User: How can a small protein grip a surface where greasy side chains lie among charged ones? The target is a DUF2096 domain-containing protein from a Candidatus Bathyarchaeota archaeon, and the starting design is a 76-residue minibinder.

Target: MCMKLNYYALWKLMTDLIGDLKRRGISIPPQIMNDLRSAKTMVEIAKFDRSNPDVIRRIEEYMNNLESYLLPMARERLGKEYANMLMNKIAEAQKNMTVTEQKPEKRFPVGAPRDKHWIRIKPTEEAPLDLIREISKKSGLKHEIQKDGYVLIYGDKDQIKKFIKRMARRLINDASSVK

Starting binder: NLDFTPKDLKETDRLTVKAIKFYKIYGFFGNMVFSGDEKDEAHLLAKEVMKEAKSAVDSLIEQIFALFDKAAANAQ

Backbone model:
Amino acid sequence: MCMKLNYYALWKLMTDLIGDLKRRGISIPPQIMNDLRSAKTMVEIAKFDRSNPDVIRRIEEYMNNLESYLLPMARERLGKEYANMLMNKIAEAQKNMTVTEQKPEKRFPVGAPRDKHWIRIKPTEEAPLDLIREISKKSGLKHEIQKDGYVLIYGDKDQIKKFIKRMARRLINDASSVK
Amino acid sequence: NLDFTPKDLKETDRLTVKAIKFYKIYGFFGNMVFSGDEKDEAHLLAKEVMKEAKSAVDSLIEQIFALFDKAAANAQ
Repeated sequence: MCMKLNYYALWKLMTDLIGDLKRRGISIPPQIMNDLRSAKTMVEIAKFDRSNPDVIRRIEEYMNNLESYLLPMARERLGKEYANMLMNKIAEAQKNMTVTEQKPEKRFPVGAPRDKHWIRIKPTEEAPLDLIREISKKSGLKHEIQKDGYVLIYGDKDQIKKFIKRMARRLINDASSVK
Repeated sequence: NLDFTPKDLKETDRLTVKAIKFYKIYGFFGNMVFSGDEKDEAHLLAKEVMKEAKSAVDSLIEQIFALFDKAAANAQ
């Protein structure tokens, strides 16, 4: 979350700078435009997966390339005051790279059957409530929508395993079919 | 004098969407709360799904890197 904002902010500053240069009739080399594009892709990936150090290294490499080319250009073509303002904005974005750890909240259901197996899951855009209900019914499980929007699913051990397998198959098949 | 072809740009976008979908599968199963502990069979099965999803994410990222490296080589 916080890391996404920091990298996106830096990427947007470079994008806006390129726009300002283009409005002044200044051509931007294709190499720089490709680095901007590649940085955007890596920033989008880092929005959800910060655990891949190669992604982080690539973002920093592309941003360094962009800054090394564009900052001198800003000073030369847009002026000292513009360049100083831009450097201040970059410094602010770098300060906001502090990682904020956000742990998932564990909630145990009150009144869940003690003699049954259960799982609690949060519906998502990819696994919406209707899909969770469908797969739960197909697996022979009972379900309950809780006040926090989580779904409690319960039954015997084998039914829970069937739910996990069916849910996984559906989601993996959907992801694999992206064209 | 472009380093990316239109086909490679479209393929990069496709791979990115796919990687995001697999990572969201990883998160969906990782956010499940189980009545059993880490040794419970259902919990272990969800972890295997997570491993499969993360492996797919990493593989897709490597393919994206290959497209970026191709584009960089074409700029020479």

Reply: It has to cover nonpolar patches without stranding polar groups away from water. Here the binder uses two helices and its loops. All structures and outcomes come from prediction, with no binding measured. Each design is compared with the template, the best design so far.

User: What does L9->N + D69->E do to affinity?

Reply: It is predicted to leave it alone. In the binder's first helix, L9 grazes target R37, whereas asparagine hydrogen-bonds to it. In the second helix, E69 keeps the salt bridge D69 makes with target R58. The starting design remains the template.

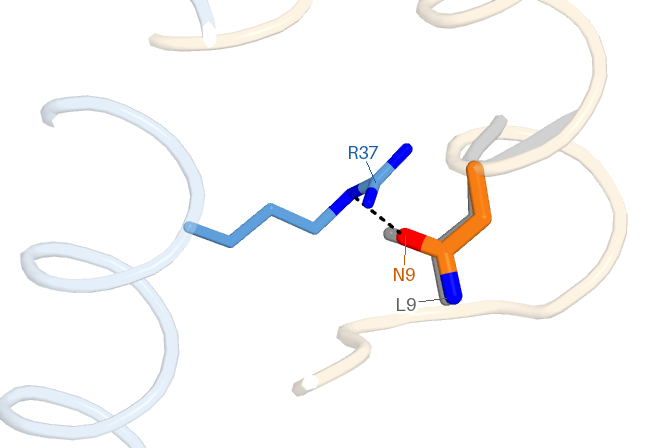
L9->N beside target R37, with the old side chain gray, the new one orange and target residues blue. In every panel, a dashed line is a polar contact in that particular model; the discussion ignores those that don't recur across predictions.

User: Rate F4->Q + R14->Q.

Reply: Neutral, by prediction. Binder loop residue 4 stops packing against target N34. In the first helix, Q14 still touches target K179 but loses arginine's packing and hydrogen bond with V178. These contacts seem dispensable, and neither change is kept.

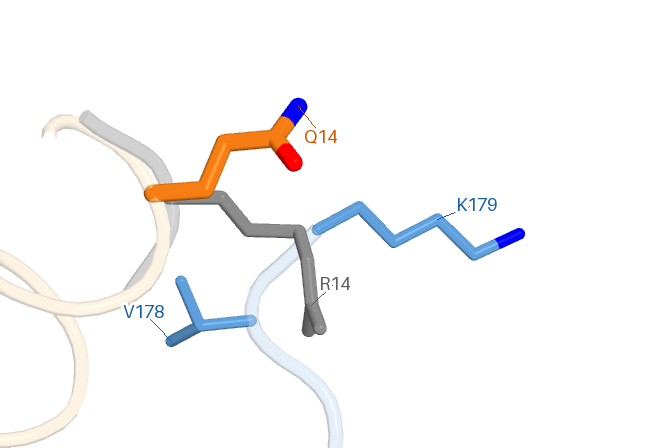
R14->Q with target V178 and K179.

User: Does D3->L make the binder stick better?

Reply: Yes, modelled binding improves. In the binder's opening loop, aspartate hydrogen-bonds to target N34; leucine gives up that bond but lies against P30, Q31 and N34. Binder F4 also reaches target R37. An uncharged side chain probably suits the nonpolar proline ring better. This becomes the template.

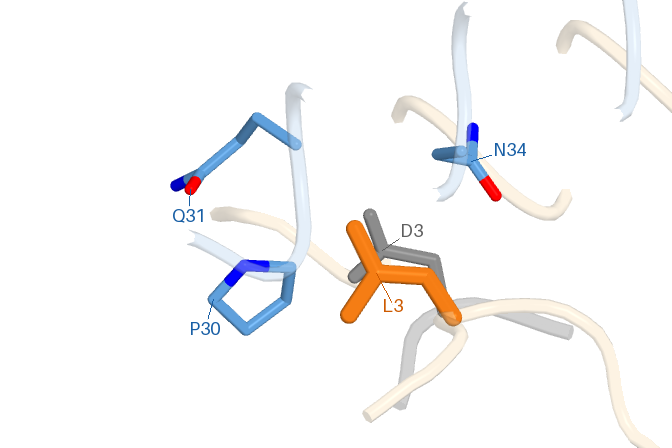
D3->L with target P30, Q31 and N34.

User: Is binding impaired by F22->I + E62->A?

Reply: Yes, in the prediction. F22, in the binder's first helix, rests on target I172, A175 and S176, while isoleucine only brushes A175. Nearby, binder R14 and K18 lose hydrogen bonds to the target backbone. A62 removes a second-helix charge close to the like-charged target D54, which should help, so I suspect the missing ring, though the pair cannot be separated. Both are dropped.

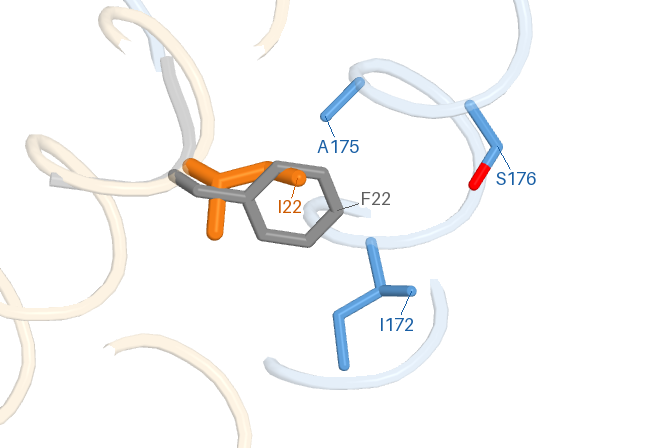
F22->I with target I172, A175 and S176.

User: How does F28->T + K54->N affect affinity?

Reply: It reduces predicted affinity. F28, in the binder's first helix, sits among target I121, A127, M167 and L171, a greasy patch that small, polar threonine hardly reaches. In the second helix, N54 loses lysine's salt bridge to target D49 and hydrogen bond to S51. Either loss could be responsible, and the template stands.

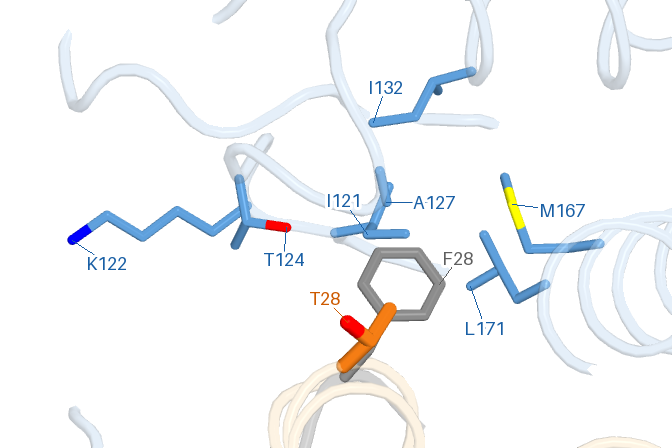
F28->T amid target I121, A127, M167 and L171.

User: How would you rate G27->N + F68->Q?

Reply: Beneficial, according to the model. Binder position 27, in the first helix, has no lasting target contact with either residue. F68, in the second, packs against target S38, T41, M42 and Y62. Glutamine lets go of T41 and M42 but hydrogen-bonds to R58, Y62 and the S38 backbone. An amide plausibly suits these polar partners, although N27 could contribute indirectly. Both changes join the template.

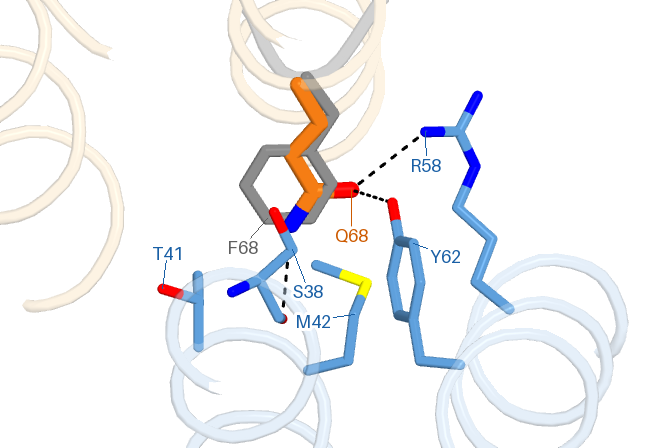
F68->Q with target S38, T41, M42, R58 and Y62.

User: Does K18->M + K21->R tighten binding?

Reply: No, computed binding stays roughly where it was. In the binder's first helix, M18 still packs on target S176 and V178, but loses A175 and lysine's hydrogen bond to the S176 backbone. R21 covers target A175 and V178 as lysine does. Long side chains may be enough here. Neither is adopted.

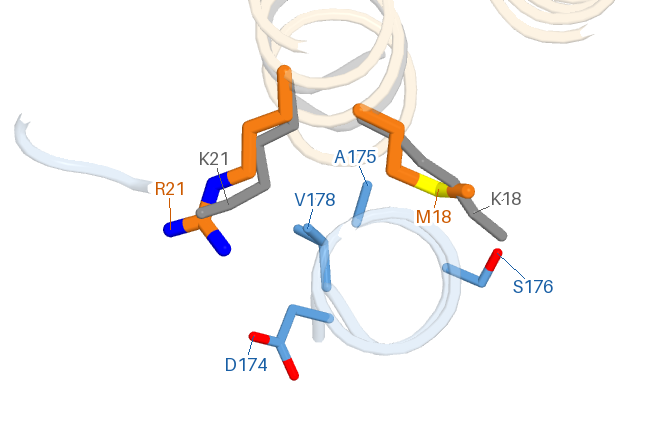
K18->M + K21->R near target A175, S176 and V178.

User: Does N1->Q weaken binding?

Reply: No, it is predicted to be preserved. At the binder's tip, asparagine skims target P30, and the longer amide skims P30 and M33. So little is touching that it probably hardly matters. N1 stays.

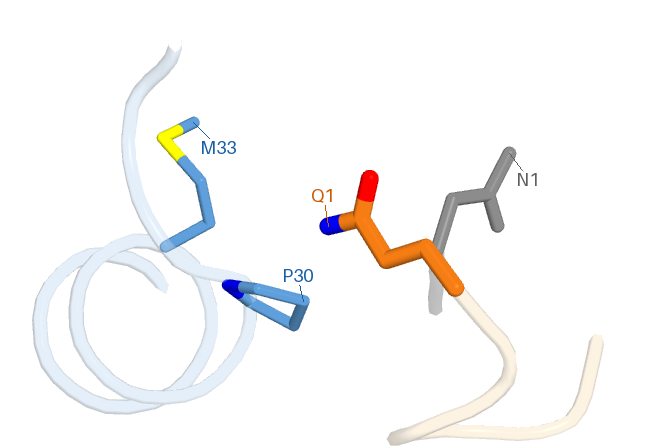
N1->Q near target P30 and M33.

User: What happens to affinity with R14->M + D40->E?

Reply: Little, in the model. Binder M14 packs on target V178 and K179 without arginine's hydrogen bond, again suggesting that bond is optional. At binder loop position 40, either acid only grazes target H117 and K157. The template is unchanged.

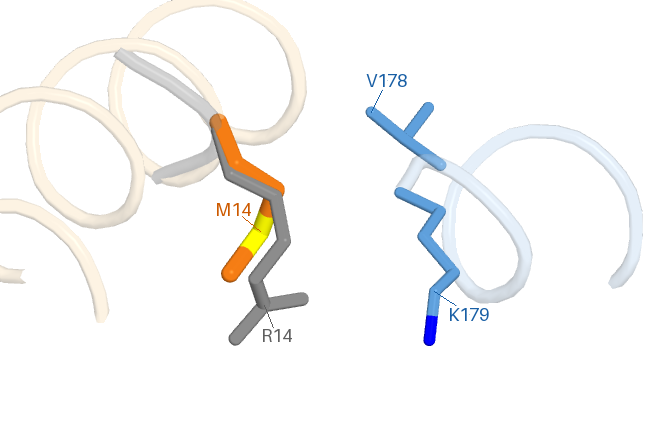
R14->M with target V178 and K179.

User: What is your rating of L3->H?

Reply: Most likely neutral for predicted binding. Histidine lies on target P30 and N34 as leucine does, though binder F4 and L9 lose their packing with target R37. The earlier gain may therefore reflect shedding the aspartate or covering P30, more than leucine itself. L3 stays.

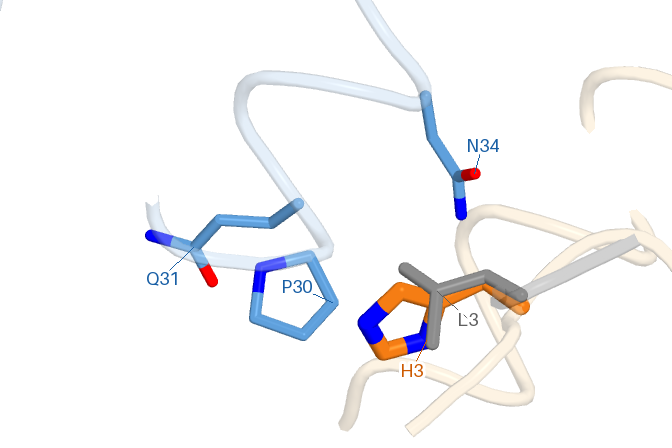
L3->H with target P30, Q31 and N34.

User: Does E41->D + A42->N strengthen the grip?

Reply: No, the expected grip is similar. In the binder's second helix, the shorter D41 loses glutamate's contact with target K157 and salt bridge to K161. N42 packs on target I160, K161 and I164, which alanine scarcely touches, and hydrogen-bonds to the K157 backbone. Binder D40 also pairs with K157. Gains may offset losses, and neither change is kept.

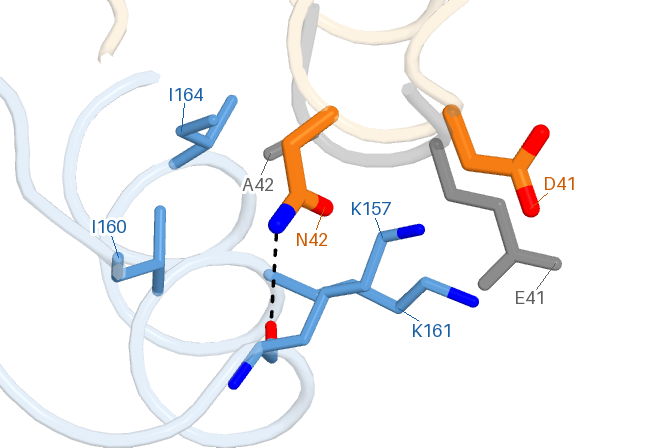
E41->D + A42->N with target K157, I160, K161 and I164.

User: Is binding harmed by D40->G + F65->A?

Reply: No, the model has it preserved. Binder G40 gives up only glancing contacts. F65, in the second helix, covers target M42, D54, V55 and R58, while alanine touches just R58. New hydrogen bonds from binder Y23 to the target's F48 backbone and binder D58 to target N52 might compensate, but the contacts don't fully explain this tolerance. The template stays.

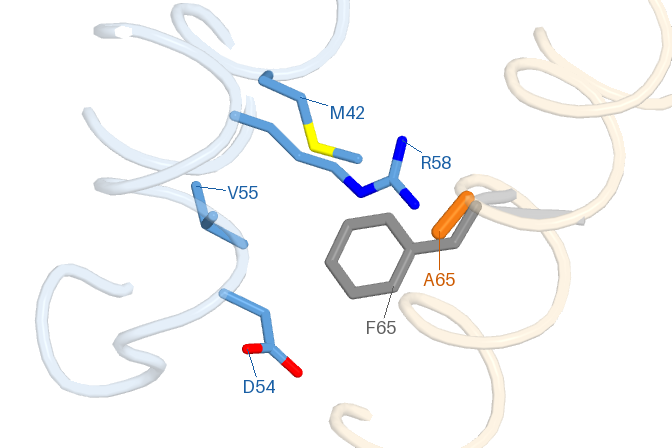
F65->A with target M42, D54, V55 and R58.

User: What does D69->L do to affinity?

Reply: It lowers it, by prediction. Leucine cannot replace the binder aspartate's salt bridge to target R58 and finds no steady contact. Neighbouring binder Q68 loses its hydrogen bond to R58 too. Since glutamate is tolerated here, the negative charge appears to be what counts. D69 is retained.

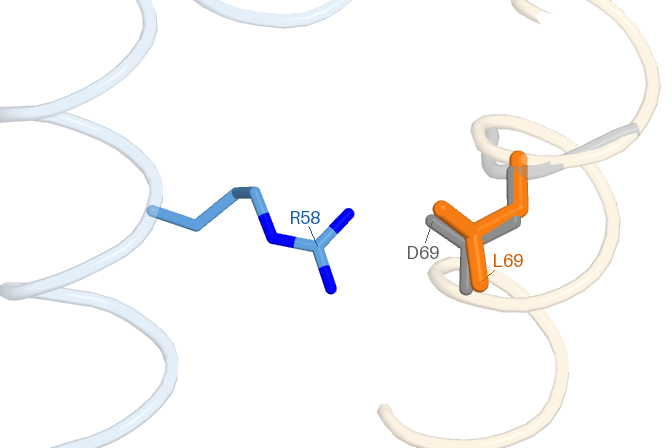
D69->L beside target R58.

User: Rate F28->L + K54->R.

Reply: Neutral, as modelled. Binder L28 keeps only target A127 from phenylalanine's patch, while R54 keeps the salt bridge to target D49 but not the bond to S51. The ring is thus replaceable in this pairing. Unlike the threonine and asparagine design, this one preserves both greasiness and charge, and either could explain the difference. It is not carried forward.

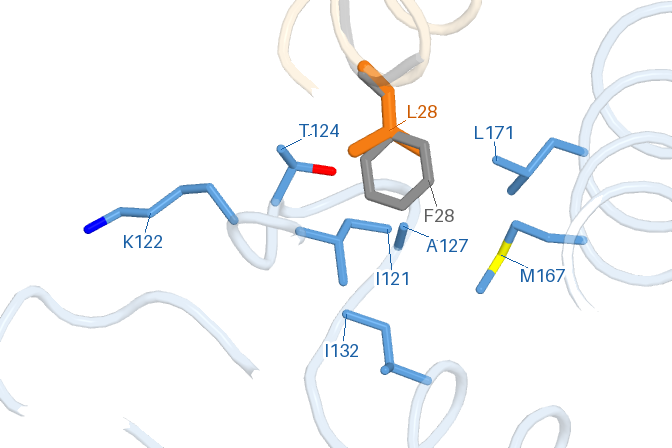
F28->L amid target I121, A127, M167 and L171.

User: Does A42->R + F65->M improve binding?

Reply: No, predicted binding is about level. Binder R42 reaches target H117, K157 and I160 and hydrogen-bonds to the W118 backbone, though it brings positive charge near a lysine. Flexible, nonpolar M65 covers the same target residues as phenylalanine and adds a backbone hydrogen bond with R58. The template holds.

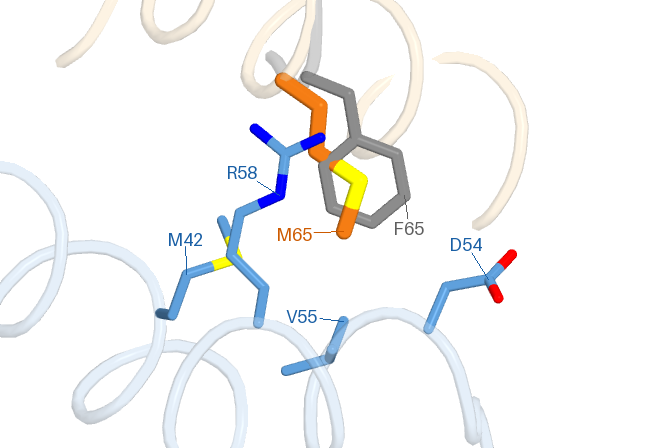
F65->M with target M42, D54, V55 and R58.

User: Which design is best overall, and what does this target want?

Reply: The best carries D3->L + G27->N + F68->Q. It is predicted to bind far better than the start, with a confidently modelled interface.

Final binder: NLLFTPKDLKETDRLTVKAIKFYKIYNFFGNMVFSGDEKDEAHLLAKEVMKEAKSAVDSLIEQIFALQDKAAANAQ

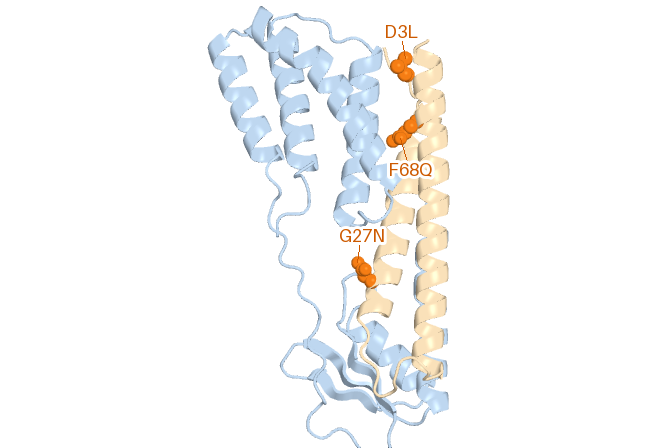
The final complex, target pale blue and binder pale orange, with side chains that differ from the start as orange spheres.

The predictions favor an acid at binder position 69 facing target R58, and leucine or histidine at 3 against target P30. They favor glutamine at 68, bonding to target S38, R58 and Y62, though it is only seen together with N27. Less certainly, they favor an aromatic ring at 22, a sizeable nonpolar residue at 28 and a positive charge at 54 facing target D49.

The modelled interface also rests on binder I25, F29, F34 and L45 covering the target's nonpolar surface from I164 to I172, and on the backbones of binder V33 and S35 pairing with target R120 and W118. These positions are untested. Binder positions 1, 14, 40, 42 and 65 tolerate the alternatives tried, and extra hydrogen bonds do not guarantee a predicted gain.

The predictions argue against aspartate at 3, losing the acid at 69, and the pairs F22->I + E62->A and F28->T + K54->N.